Target, a YbgC/FadM family acyl-CoA thioesterase from an Omnitrophica bacterium (possibly one domain of it): MSTFTHKRRVYYHDTDCGGVVYYANYLKFFEEARTEHLRSKGIDLNKLADNSGILFAVVSAEVDYKSPARYGEEIDVLSKIIKINPASILFYNEALRDGKALVKCKTKLVSIDLKFKPVAIPQETSNLLGKL

Starting design, a 71-residue minibinder: MSFVIAYRPNPDGKTADYSIFVDGNPFDYADLEVYLNSPDPDEMEIIVTDRNTELSDEEMIEVLREFMRQQ

The two are predicted to dock like this:
Amino acid sequence: MSTFTHKRRVYYHDTDCGGVVYYANYLKFFEEARTEHLRSKGIDLNKLADNSGILFAVVSAEVDYKSPARYGEEIDVLSKIIKINPASILFYNEALRDGKALVKCKTKLVSIDLKFKPVAIPQETSNLLGKL
Amino acid sequence: MSFVIAYRPNPDGKTADYSIFVDGNPFDYADLEVYLNSPDPDEMEIIVTDRNTELSDEEMIEVLREFMRQQ
């Protein structure tokens, strides 16, 4: 199972007027971490789109909010590939501060073509996602 | 109702992984059980990611049905 951590500081534009991260913005943090996770495995989303006509669409997200992150804090954003199917990927993402879980998320991505139809993940890409 | 089935045989030649979508909609992800218990589909598109598979579309459907019965 591949795991990746991406460090991120909280800025004012991430927060609501109370100084805590607006709940929906965690999904943006998780997308950043997933993107860097895939890049670390040799998967460049721009090249996948340009060379193969394949994109990943988020089709579901399940989020549990345990504790808030605040302006100025540095958080760790974890990305873990839980399962690789022929046309979908299940990710686990987590925001942490000093090892303490703040927000937990499971996200399902589906591979699609430019007409937004499901397509198989290319075998080479699927191999890079896992050690198969 | 139509289905798109992404199907990838495993190297053991006996098992496979799959992804199933209803009406070609990537947001309408179906489990194998939902597919097998559904009414006859208007059309079916089977996507095989390993072109070296020896299974026909009909054989693949029967493998999925048998796999479901063994769950």

The site on the target comprises a strand stretch from A57 to S60, the segment K83 to S88 with its loop, strand residues K108, V110 and I112, a loop from F116 to A120, and helix residue S126. All structures and effects on binding here are computational predictions, not measurements. Each round edits the parent sequence, the best binder so far.

## Round 1

The edits are Y18->E, S19->N, F27->T and I47->R. Binder S19 hydrogen-bonds to the backbone of target A87, and F27 rests on target V59. Y18 and I47 only graze the target. The set is predicted to be harmful, and the model cannot place the binder reliably. Losing three hydrophobic side chains may contribute.

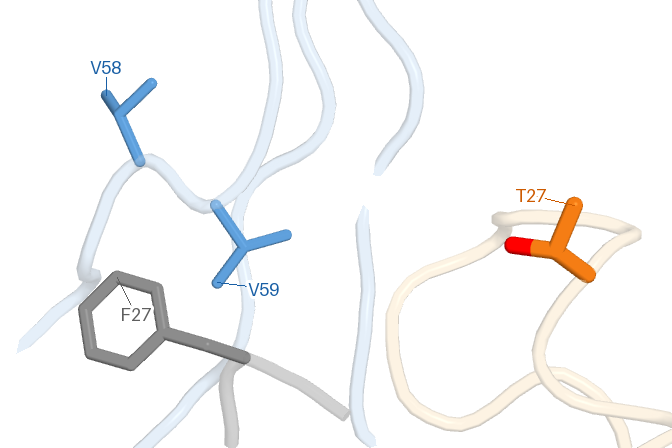
F27->T is laid onto the parent's pose near target V58 and V59, with the old side chain gray, the new one orange and target residues blue. Dashes in these pictures mark polar contacts in a single prediction; the text follows the consensus of the predictions, so the two can differ.

## Round 2

This round combines V4->I, D17->G, F27->L and T49->K. The old residues meet target P118 (faintly), P86, V59 and A120, respectively. The prediction is harmful, with no dependable pose. Glycine could loosen the binder's second strand, but no edit is isolated.

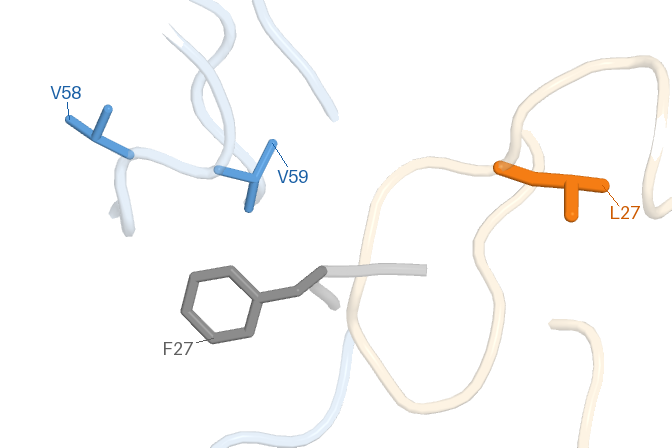
F27->L is overlaid on the parent's pose beside target V58 and V59.

## Round 3

Y18->L replaces a second-strand tyrosine that brushes target N85 and P86. It is predicted to be very helpful and enters the parent sequence. L18 still only grazes P86, while binder D50 gains a salt bridge to target K108. The local contacts hardly explain so large a gain, which may be indirect.

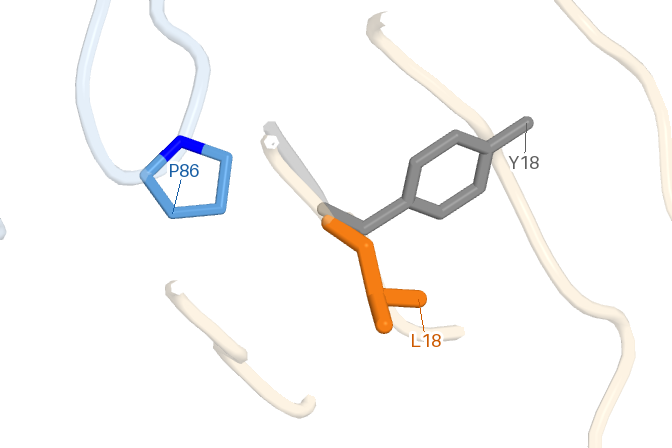
Y18->L is shown beside target P86.

## Round 4

The edits are R8->N, L18->Y, S19->W and D31->Y. Binder R8 hydrogen-bonds to the backbone of target I84 and N85, S19 bonds to A87, and L18 skims P86. D31 bonds to target N85 and S88 and pairs with K108. Together they are predicted to be very harmful, leaving the pose uncertain. Undoing round 3 and disturbing several polar contacts could both matter.

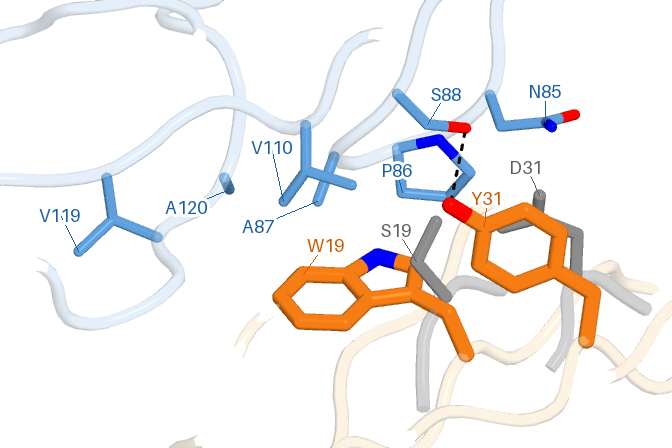
S19->W and D31->Y appear with target N85 to S88, V110, V119 and A120.

## Round 5

S19->E alone changes the serine that lies against target A87 and bonds to its backbone. The edit is predicted to be very harmful. No trustworthy pose emerges, so contacts cannot explain why this parent rejects glutamate.

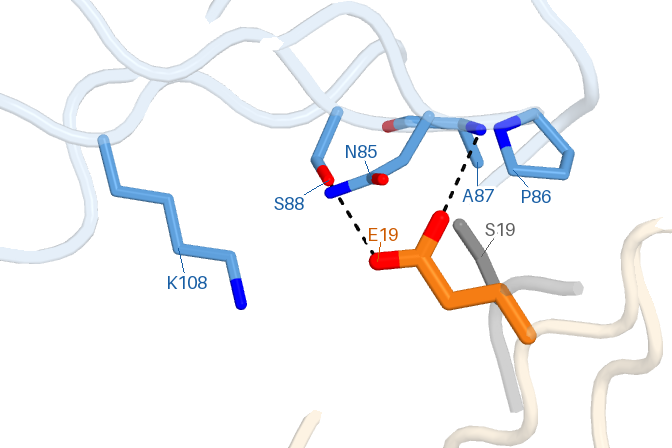
S19->E is shown with target N85 to S88 and K108.

## Round 6

Here the edits are G24->V, D31->Y and E33->D. Binder G24 skirts target F116 to P118, D31 engages N85, S88 and K108, and E33 pairs with K83. This combination is predicted to be very harmful. V24 meets K117, D33 keeps its salt bridge, and Y31 still contacts N85 and S88. However, position 31 loses its K108 pairing, binder S19 leaves A87 and binder A6 leaves A120. The bulky tyrosine may displace the sheet.

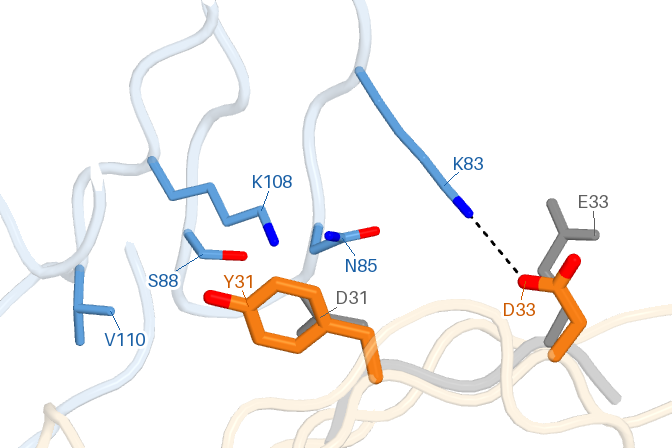
D31->Y and E33->D appear with target K83, N85, S88, V110 and K108.

## Round 7

The edits are N25->T, P26->E, F27->W and Y29->G. Binder P26 sits against target V110, I112, F116 and P118, which N25 also brushes. F27 covers V59 and F116, and Y29 covers V59 and K108. The result is predicted to be very harmful, without a reliable placement. A charge on this hydrophobic patch and the loss of the Y29 ring are plausible causes.

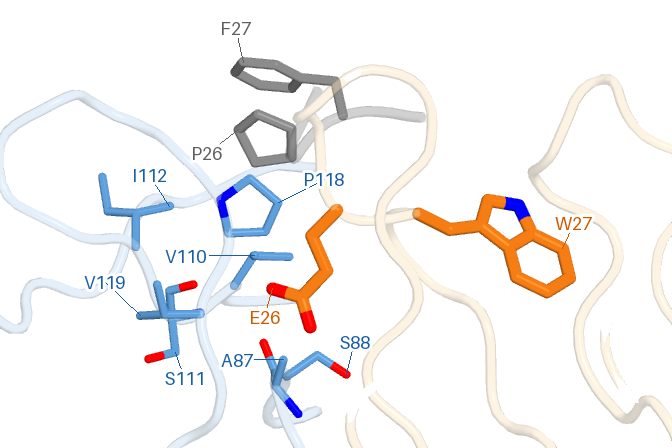
P26->E and F27->W are laid onto the parent's pose near target A87, V110, I112 and P118.

## Round 8

This round makes V4->K, R8->K, S19->E and F27->Y. Binder V4 grazes target P118, R8 bonds to I84 and N85, S19 bonds to A87, and F27 lies on V59 and F116. The set is predicted to be helpful, and all four edits carry forward.

K4 bonds to the backbone of P118, K8 keeps the I84 bond, and Y27 retains both hydrophobic contacts. E19 lies along target N85 to A87 and bonds to the backbone of A87 and S88 and to the S88 side chain. Binder D31 gives up its S88 bond, and binder A6 leaves A120. Since S19->E alone is unfavorable in round 5, its value apparently depends on the accompanying edits.

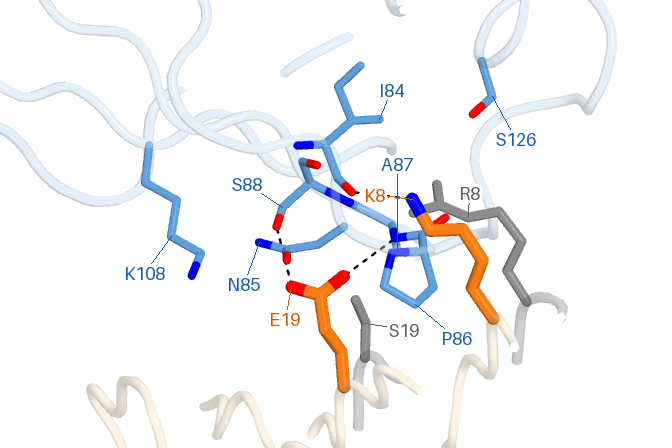
S19->E and R8->K are shown with target I84 to S88, K108 and S126.

## Round 9

The edits are L18->F, Y29->W and A30->V. Binder L18 brushes target P86, Y29 lies against V59 and K108, and A30 has no lasting contact. Predicted to be helpful, the three join the parent sequence. Each keeps the same partners, or none, while binder E19 takes over the K108 salt bridge from D50. Tryptophan may cover V59 and the lysine's aliphatic stem better, though its share is unknown.

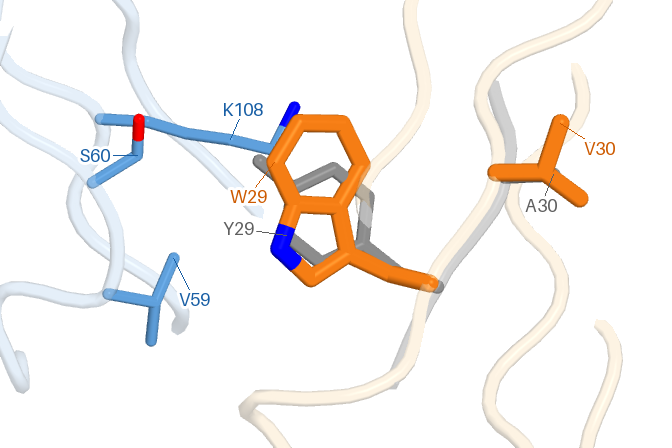
Y29->W and A30->V appear with target V59, S60 and K108.

## Round 10

This set is Y7->Q, G24->Q, P26->G and Y27->R. Binder Y7 and G24 touch the target lightly, whereas P26 and Y27 cover its hydrophobic patch around V59, I112 and F116. The prediction is very harmful. The glutamines make only glancing contacts, and G26 scarcely reaches the patch. R27 keeps V59 and bonds to the backbone of target V58, but that probably cannot repay the lost packing.

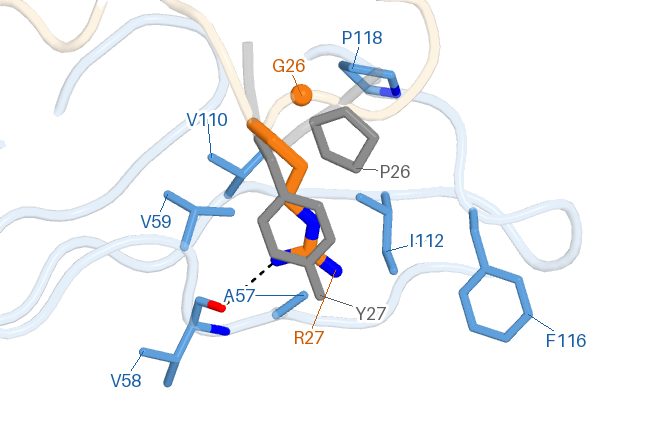
P26->G and Y27->R are shown with target A57 to V59, V110, I112, F116 and P118.

## Round 11

The edits are K4->Y, Y7->F, G24->D and P26->M. Binder K4 bonds to the backbone of target P118, Y7 grazes P86, G24 skirts F116 to P118, and P26 occupies the hydrophobic patch. They are predicted to be helpful and are all kept.

Y4 lies against target P118 and V119 and bonds to the backbone of A120. D24 contacts K117, and F7 remains peripheral. M26 reaches A57, V59 and I112, while binder Y27 loses F116. A closer fit along the target's K117 to A120 stretch may account for the gain.

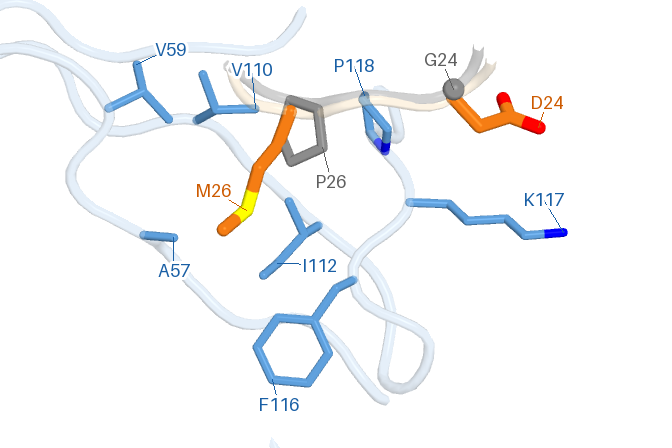
P26->M and G24->D appear with target A57, V59, V110, I112 and F116 to P118.

## Round 12

M26->P reverts the residue that contacts target A57, V59 and I112. It is predicted to be harmless, with no clear gain, so methionine stays. Proline recovers V110, F116 and P118 and keeps I112, and binder Y27 regains F116. Either nonpolar residue seems to serve, suggesting that round 11 owes its gain to the other edits.

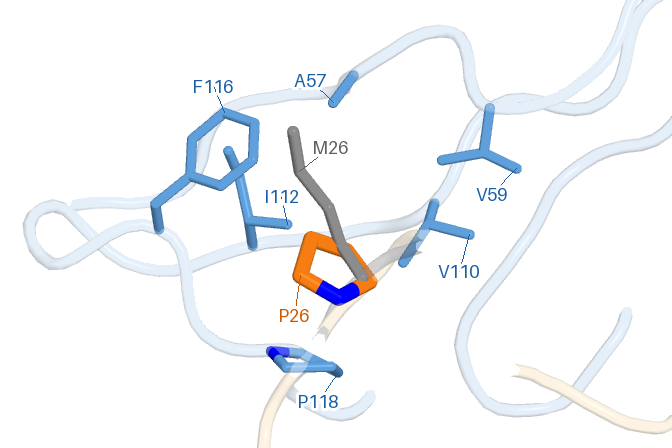
M26->P is shown with target A57, V59, V110, I112, F116 and P118.

## Round 13

The edits are F7->L, F18->N, M26->T and D31->T. Both binder phenylalanines skim target P86, M26 covers the hydrophobic patch, and D31 pairs with K108. The variant is predicted to be very harmful and has no credible pose. Reduced hydrophobic bulk and the missing acid are both possible causes.

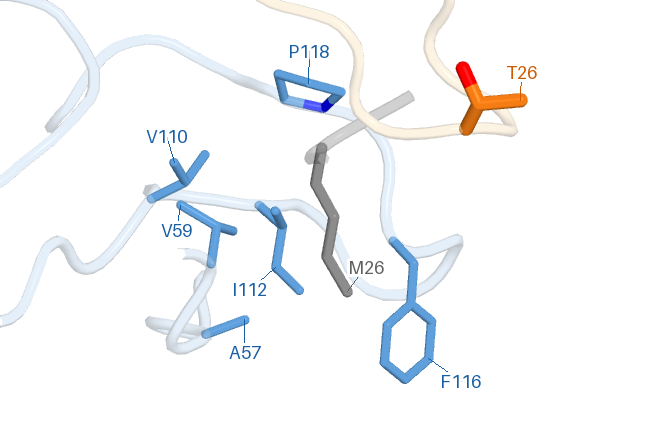
M26->T is overlaid on the parent's pose near target A57, V59 and I112.

## Round 14

N10->A changes a binder loop residue with no persistent target contact. The edit is predicted to be harmless but is not adopted. Alanine makes no steady contact either, which likely explains the indifference.

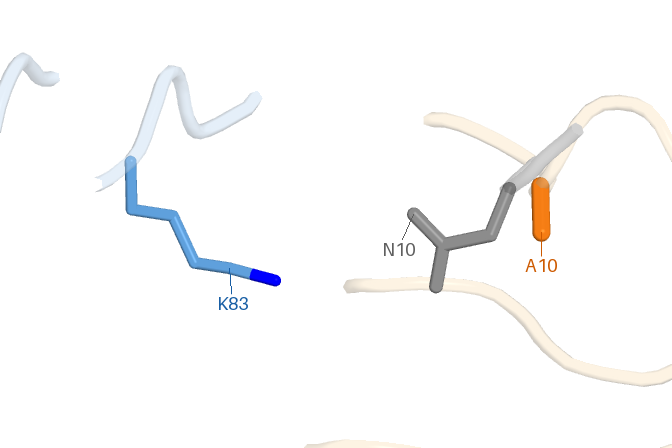
N10->A is shown with target K83.

## Round 15

This round tries Y4->L, D17->S, E19->S and D31->N. Binder Y4 engages target P118 to A120. D17 pairs with K83, E19 and D31 pair with K108, and E19 also bonds to A87 and S88. The set is predicted to be very harmful.

L4 retains only P118, S19 meets only P86, N31 rests on N85, and S17 hydrogen-bonds to K83. Binder E33 and D50 pick up salt bridges to the two lysines, so the lost hydrogen bonds and packing may matter more than charge alone.

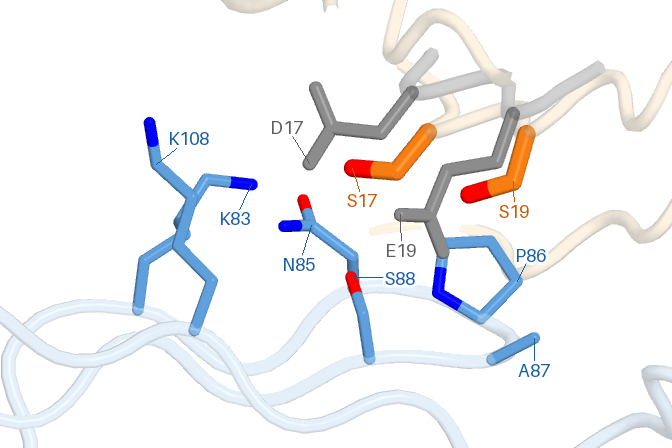
E19->S and D17->S appear with target K83, N85 to S88 and K108.

## Round 16

E19->D shortens the acid that spans target N85 to S88 and reaches K108. It is predicted to be harmful. D19 still bonds to A87 and S88 but loses N85, P86, the S88 backbone bond and the salt bridge. Binder D31 gains a bond to N85, and D17 leaves P86. In this parent, glutamate's extra reach appears important.

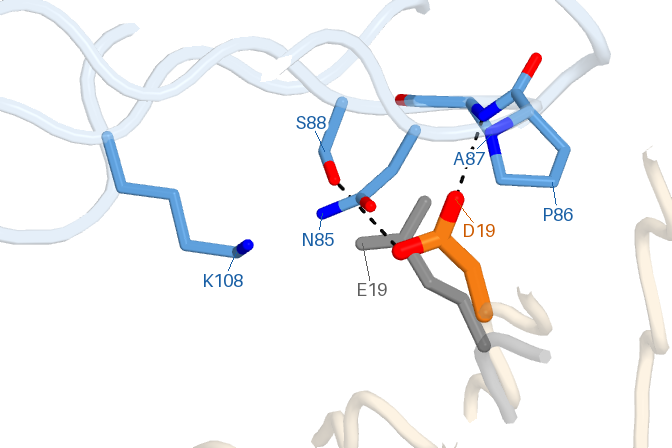
E19->D is shown with target N85 to S88 and K108.

## Round 17

The edits are F3->Y, Y4->K, D24->G and E43->D. Binder Y4 engages target P118 to A120 and D24 contacts K117, while F3 and E43 have no lasting partners. The prediction is harmful. K4 offers just a backbone bond to P118, and G24 only brushes the loop. This fits a joint role for Y4 and D24 without separating them.

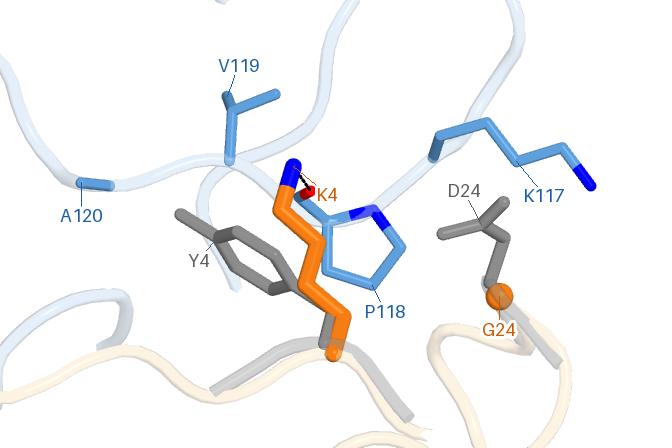
Y4->K and D24->G appear with target K117 to A120.

## What the target favors

The best design comes from round 11 and is predicted to bind far better than the start, with a confidently modelled interface: MSFYIAFKPNPDGKTADFEIFVDDNMYDWVDLEVYLNSPDPDEMEIIVTDRNTELSDEEMIEVLREFMRQQ

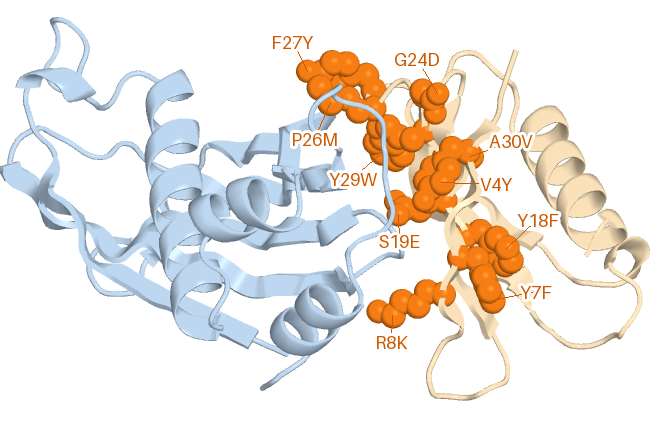
The final complex shows the target in pale blue and the binder in pale orange, with side chains that differ from the start as orange spheres.

The predictions favor nonpolar cover for target A57, V59, V110 and I112, supplied by binder F21, methionine or proline at 26, and aromatics at 27 and 29. Along target K117 to A120, they favor binder Y4 together with D24. Around the target's P86 loop, binder A6 provides packing, K8 bonds to the I84 backbone, and D17 pairs with K83. Binder E19 bonds to A87 and S88 and shares K108 with D31. It is preferred to aspartate, but is unfavorable when introduced without its round 8 companions. Binder position 18 does better with leucine than tyrosine and also accommodates phenylalanine, despite little direct contact.

The predictions argue against glycine or polar residues at binder position 26, losing the rings at 27 and 29, and replacing the acid at 31. These cautions all come from combined edits, so each is provisional.